Substitutions in a minibinder against a bacterial plasmid stabilization protein

The target sequence is MTVQFHPDAELEFKKAIEYYEQQERGLGIKFSGEVKRVLERIRINPTAWTSISKNLRRSLTNRFPYGILYHYSEANNIIYVVAVMHLHKEPKYWRDRME

The starting minibinder, 71 residues long, is EELKEVIKDLKEVLKDLTDDDLADKLAFEVLYKRVKKFSKEDKKEVLKVLEKYNIEDNEALRDFYEKIKKN

The two are predicted to dock like this:
């Protein structure tokens, strides 16, 4: 199973890591580790999390106010990460990435 | 002190290396910003830690190792 990121999701991930590292050295590393663990749980069971729309699901980090928004393509065996989103952002800002 | 903290954070990444290149790559990029300022002696200590792992099996780790080695 392959995990792929939308380019804007990749940038969000990088910026979030940098933001937390600026707040406290090593905090960005902890954040990246939590995202890795969320992605691993998604790989094991891609349908475990509640759908927020027909083809879109969201899984949350434990210690950070972030969610991993993803699409699971069963046909291609791909997890496509649409957003690494801060939970207080405007809803659906990521909709253009679905196209 | 800073060396000790970098090694602690580095071990956090290394204990859970995965096939997900992006997360490992981004973590190493952040750590490299701290390591590049180190003395040659401190960089050697970082390299010693990395050499305990299978560097060749992980592209992100291999890239990080080579960047430190070049200075």
């Amino acid at each position: 199973m392959t995990v792929q990121f939308h380019p804007d999701a990749e940038l969000e991930f990088k910026k979030a890591i940098e933001y937390y590292e600026q707040q406290e050295r090593g905090l960005g590393i902890k954040f990246s580790g939590e995202v890795k663990r969320v992605l691993e749980r998604i790989r094991i069971n891609p349908t475990a999390w509640t759908s927020i729309s027909k083809n879109l699901r969201r899984s949350l980090t434990n210690r950070f106010p972030y969610g991993i928004l993803y699409h699971y393509s069963e046909a291609n065996n791909i997890i496509y990460v649409v957003a690494v989103m801060h939970l207080h952002k405007e809803p659906k800002y990521w909709r253009d990435r679905m196209e | 002190e800073e060396l000790k903290e970098v090694i602690k954070d580095l071990k956090e990444v290394l204990k859970d290396l995965t096939d997900d290149d992006l997360a490992d790559k981004l973590a190493f990029e952040v750590l490299y910003k701290r390591v590049k300022k180190f003395s040659k002696e401190d960089k050697k200590e970082v390299l010693k830690v990395l050499e305990k792992y299978n560097i060749e099996d992980n592209e992100a780790l291999r890239d990080f190792y080579e960047k430190i080695k070049k200075n």

The site is mostly helical. On the target, F13, I17 and I29 offer a hydrophobic surface, extended by F5 from a strand. Around it lie E10, E18, E21, K14, S32 and K36, with R25 and G26 in a loop. The binder lays its second helix along this surface, with further contacts from its first helix and the connecting loop. All structures and outcomes here are computed, and none has been tested by experiment. Each mutant is compared with the template, the best design so far, which at first is the starting sequence.

The D20N+L31H mutant will presumably bind more weakly than the template. Loop residue D20 only grazes the target's F5, L39 and R43, and asparagine makes no lasting contact. Histidine still lies against the target's I29, as L31 does, but two salt bridges disappear elsewhere, from binder E2 to target R25 and binder R34 to target E21. Those losses may contribute, though the two substitutions cannot be separated.

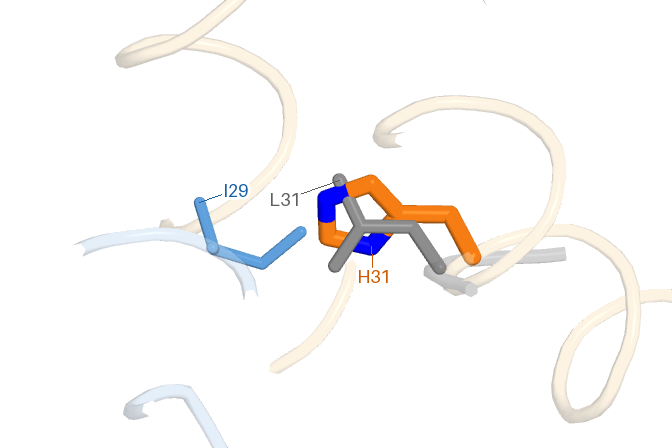
L31H beside the target's I29, with the old side chain gray, the new one orange and target residues blue. Dashes in these pictures mark polar contacts in a single prediction; a bond that most other predictions lack is treated as absent in the text.

Under D20T+L31E, the predicted interface is neither stronger nor weaker. Threonine stays at the fringe. Glutamate gives up the packing on target I29 and forms a salt bridge with target R25, while approaching the like charge of target E21. The gain and the costs may roughly cancel.

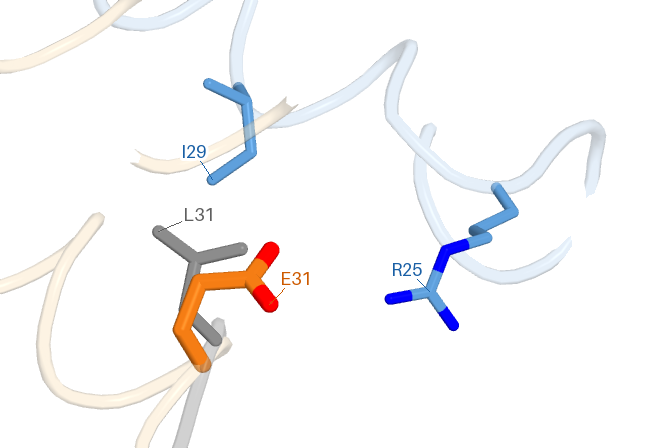
L31E with the target's R25 and I29.

Modelled in complex with the target, V13A+L17Y seems no different as a binder. V13 skims the target's I29 and K36, and with alanine there the backbone hydrogen-bonds to that lysine. Tyrosine, like L17, merely brushes it. Neither original side chain contributes much contact, which probably explains the tolerance.

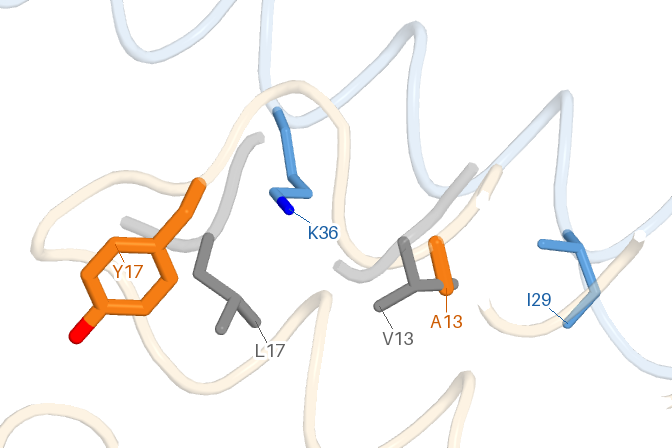
V13A and L17Y near the target's I29 and K36.

The E2D+D24E mutant is expected to bind on par with the template. Both substitutions keep the charge and change the reach. Aspartate at 2 retains the salt bridge to target R25 but loses the packing, while glutamate at 24 retains the bridge to target K36 and adds packing. These long, flexible partners can apparently meet either acid.

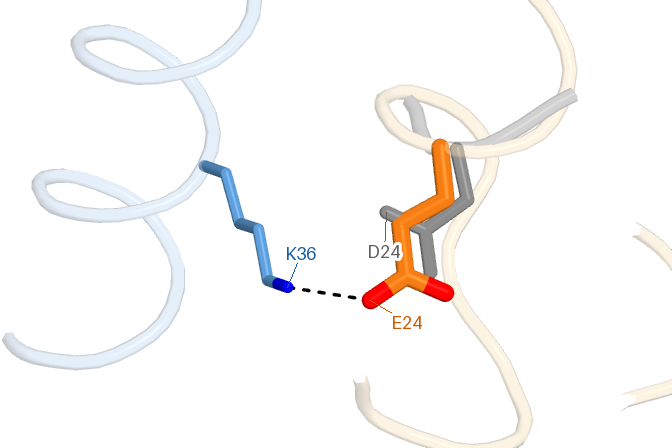
D24E with the target's K36.

With A23I+V30A, the computed interface stays about as strong. Isoleucine keeps the contacts of A23 with the target's F13 and K36 and also reaches its L39, although binder L22 comes off F13. Alanine at 30 is too short to pack on the target's E21 and I29 as valine does. A gain at one position could be masking a loss at the other.

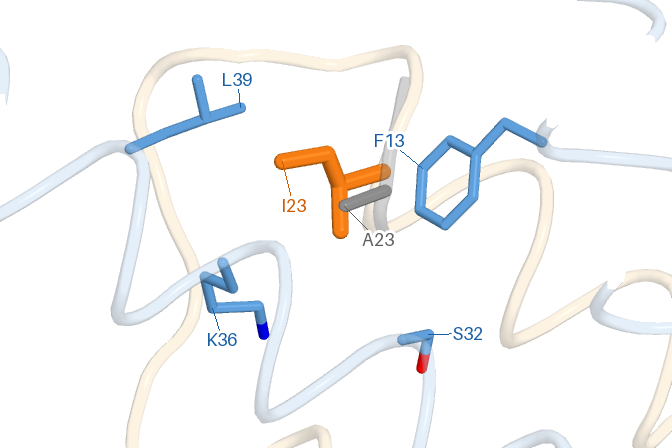
A23I among the target's F13, S32, K36 and L39.

In the model, A27S+K33E again looks level with the template. A27 sits just within reach of the target's I29 and S32, and serine adds a hydrogen bond to S32, as does the backbone of binder A23. Reversing the charge at 33 removes the salt bridge to target E18. Either the new bonds compensate or that bridge is worth little.

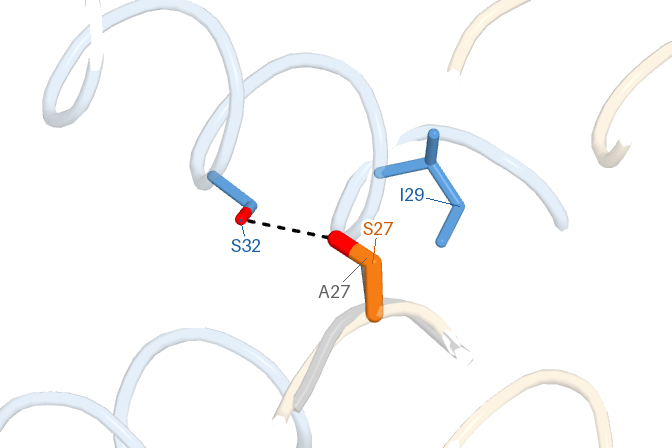
A27S beside the target's I29 and S32.

The E2R+V13D mutant will presumably bind about as well as the template. Arginine loses contact with target R25, as one would expect of like charges, and aspartate at 13 settles against target I29. The pose adjusts: binder D9 and D19 form salt bridges with the target's R25 and K36, while binder L22, V30 and L31 each lose a packing contact. The level result seems to conceal a trade of packing for polar interactions.

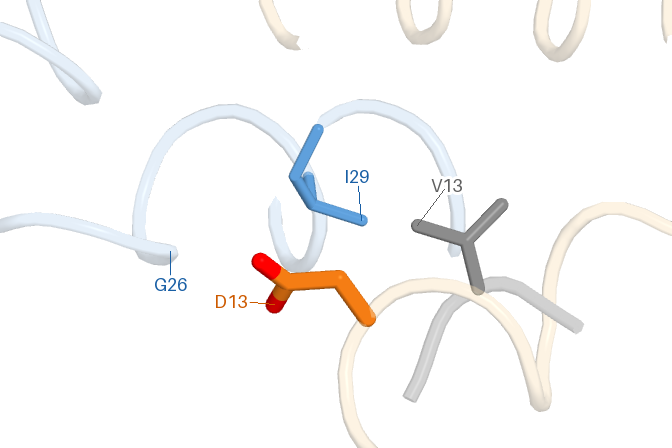
V13D near the target's G26 and I29, with the old binder laid onto the new pose.

Under D24N+L26Q, the predicted interface becomes much weaker. Asparagine reduces the salt bridge with target K36 to a hydrogen bond, and the backbone of binder D16 loses its bond to the same lysine. Glutamine occupies the place of L26 against the target's F13, K14 and I17, but puts an amide on a largely hydrophobic surface, where shedding water is costly. Either substitution could account for the drop, and both may.

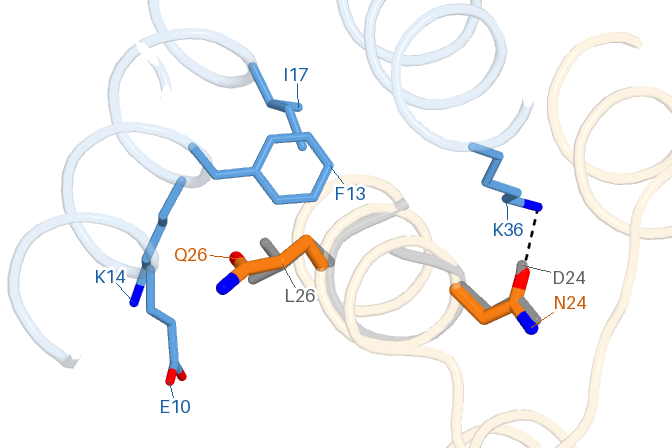
D24N and L26Q with the target's E10, F13, K14, I17 and K36.

Modelled with the target, E12D+A27L appears to be a far weaker binder. The shorter acid at 12 no longer reaches target I29. Leucine at 27 packs on the target's I29 and S32, which alanine hardly touches, so the added contact does not rescue the design. Since serine is tolerated here, I suspect leucine crowds a close approach between the helices, but its effect is not isolated.

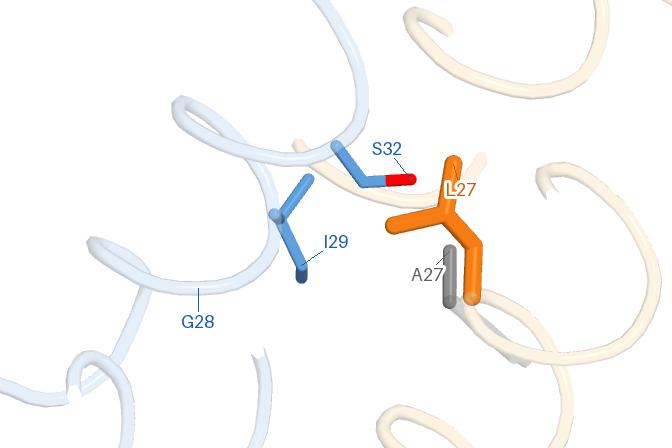
A27L against the target's G28, I29 and S32.

The D19N+K33A mutant is predicted to match the template in binding. Asparagine drops the faint contact of D19 with target R43, and alanine removes the salt bridge to target E18. This second loss of the bridge without evident cost suggests that it adds little, as is common for exposed ion pairs.

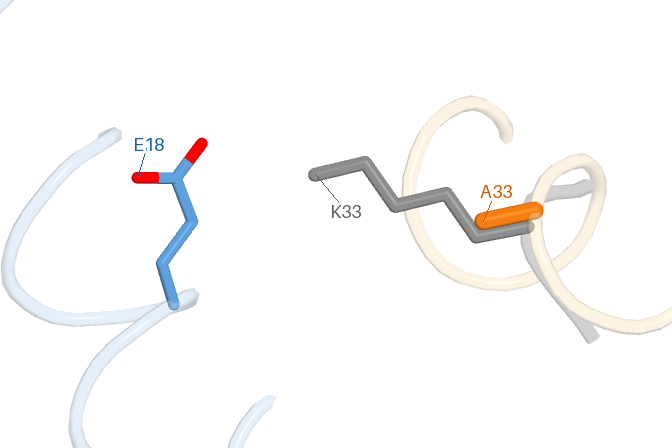
K33A and the target's E18.

With E12Q+L26P, the computed interface weakens sharply. Glutamine preserves the packing of E12 on target I29. Proline keeps contact with the target's F13 and K14 but loses I17, and binder L22 comes away from the target's E10 and F13. The D16 backbone bond to target K36 goes too, and new contacts from the binder's loop do not make up the difference. Proline, which lacks a backbone NH and tends to distort helices, is the likelier cause. Both mutants that replace L26 have now fared badly.

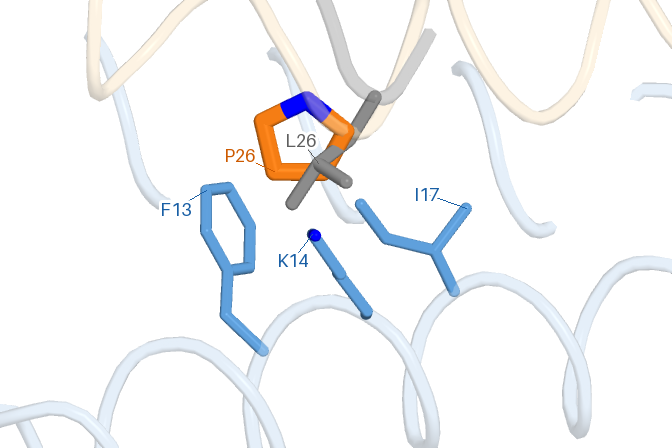
L26P with the target's F13, K14 and I17.

In the modelled complex, E2W+D9F seems to bind much as the template does. Tryptophan forfeits the salt bridge to target R25 and only grazes it. Phenylalanine packs on the target's R25 and G26, where D9 makes only glancing contact with G26 and I29. This edge of the site accommodates aromatic rings with no net reward.

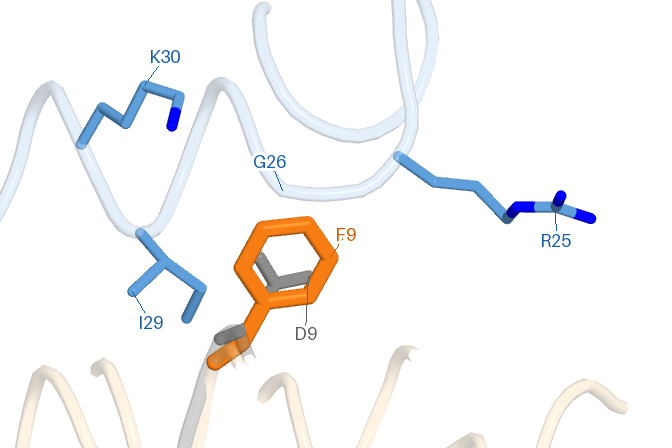
D9F near the target's R25, G26, I29 and K30.

The A23S+A60I mutant will presumably show binding comparable to the template's. Serine packs on the target's F13 and K36 just as alanine does, and position 60, in the fourth helix, is away from the target with either side chain. Together with the isoleucine result, this suggests some latitude at 23.

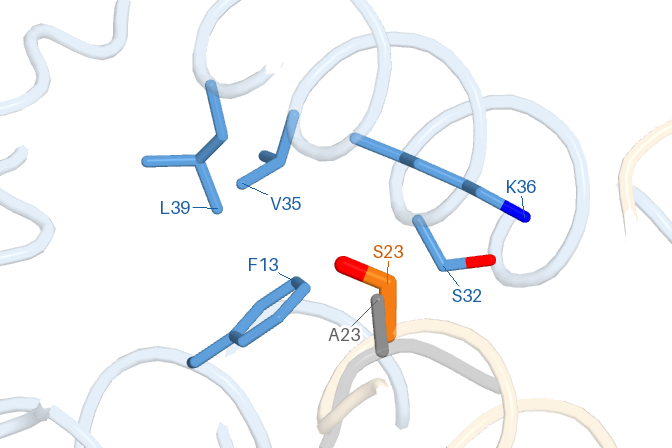
A23S among the target's F13, S32, V35, K36 and L39.

Under D16Y+K33H, the predicted interface is essentially unchanged in strength. Residue 16 binds target K36 through its backbone, so tyrosine can keep the hydrogen bond, and the backbone of binder V13 adds another. Histidine at 33 loses the bridge to target E18, again with no apparent penalty.

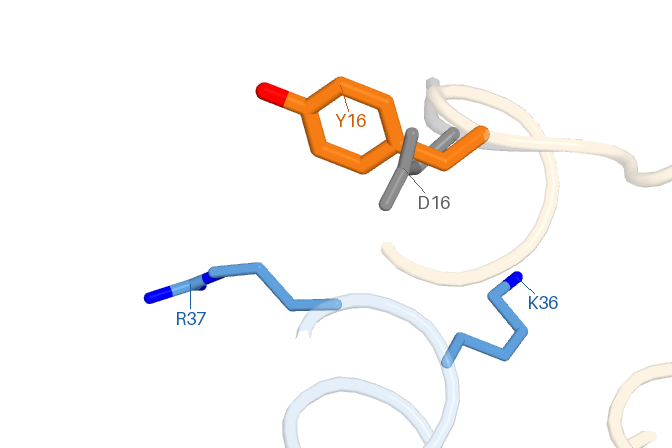
D16Y with the target's K36 and R37.

Modelled with the target, E12V+V30T is seemingly a stronger binder, and it becomes the template. Valine at 12 gives up the contact with target I29. Threonine at 30 keeps the packing on the target's E21 and I29 and adds I17, while binder T18 gains a hydrogen bond to target K36. Threonine has the shape of valine with a hydroxyl, which may suit this border between hydrophobic and charged surface, though the credit belongs to the pair. The result also argues that the lost contact at 12 was not what hurt E12D+A27L.

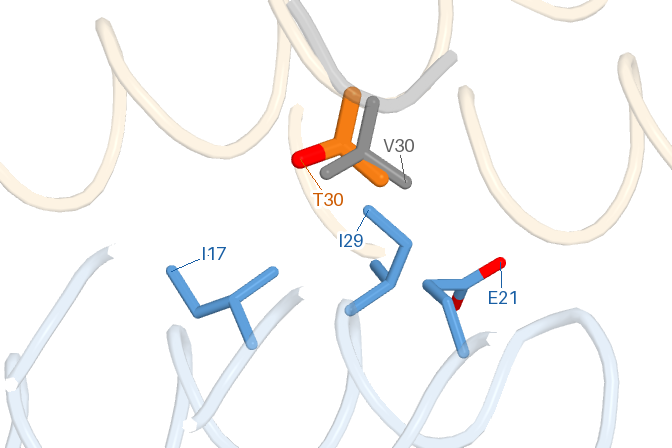
V30T against the target's I17, E21 and I29.

On this new template, E2L+D21S is expected to bind more strongly still, and it too is kept. Leucine only brushes target R25, and binder E5 takes over the salt bridge. Serine at 21 largely withdraws from target K36, on which D21 packs, and binder T18 packs there instead. Both substituted residues lose contact, so the gain may come from their neighbours settling better, but the contacts do not establish why.

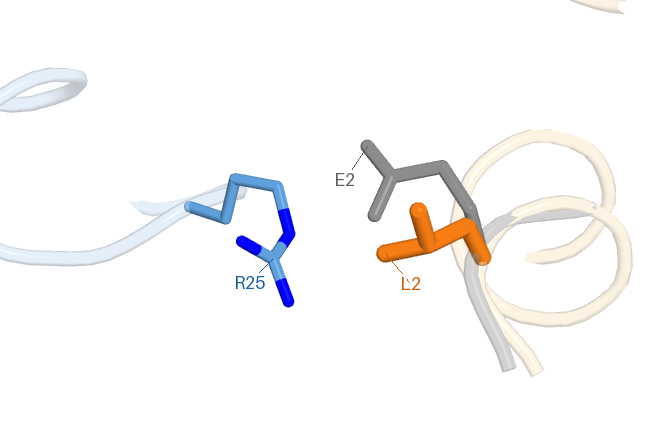
E2L beside the target's R25.

The best design is therefore E2L+E12V+D21S+V30T, with a confidently modelled interface and predicted binding far better than that of the starting design.

Its sequence is ELLKEVIKDLKVVLKDLTDDSLADKLAFETLYKRVKKFSKEDKKEVLKVLEKYNIEDNEALRDFYEKIKKN

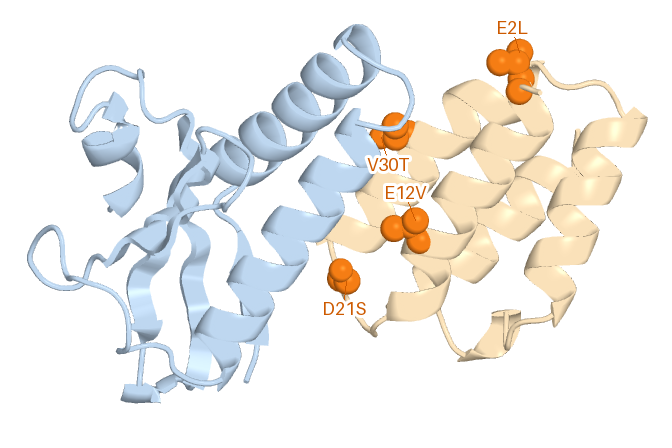
The final complex, with the target pale blue, the binder pale orange and the side chains that differ from the start as orange spheres.

For this target, the predictions favor a second helix that keeps L22 on the target's F5, E10 and F13, and L26 on its F13, K14 and I17. Binder position 23 accepts alanine, serine or isoleucine, while 27 seems best kept small. Threonine at 30 spans the target's I17, E21 and I29, with binder L31 also resting on I29.

Around that core, the favored arrangement holds target K36 with an acid at binder position 24, the backbone at 16 and T18. Binder R34 pairs with target E21, and an acid in the first helix, E5 in the final design, pairs with target R25. The best design also has valine at 12, leucine at 2 and serine at 21, none making much contact, and the bridge from binder K33 appears dispensable. The substitutions to avoid are glutamine or proline at 26, a bulky residue at 27, loss of the charge at 24 and, more tentatively, the pair D20N+L31H, bearing in mind that no substitution was modelled on its own.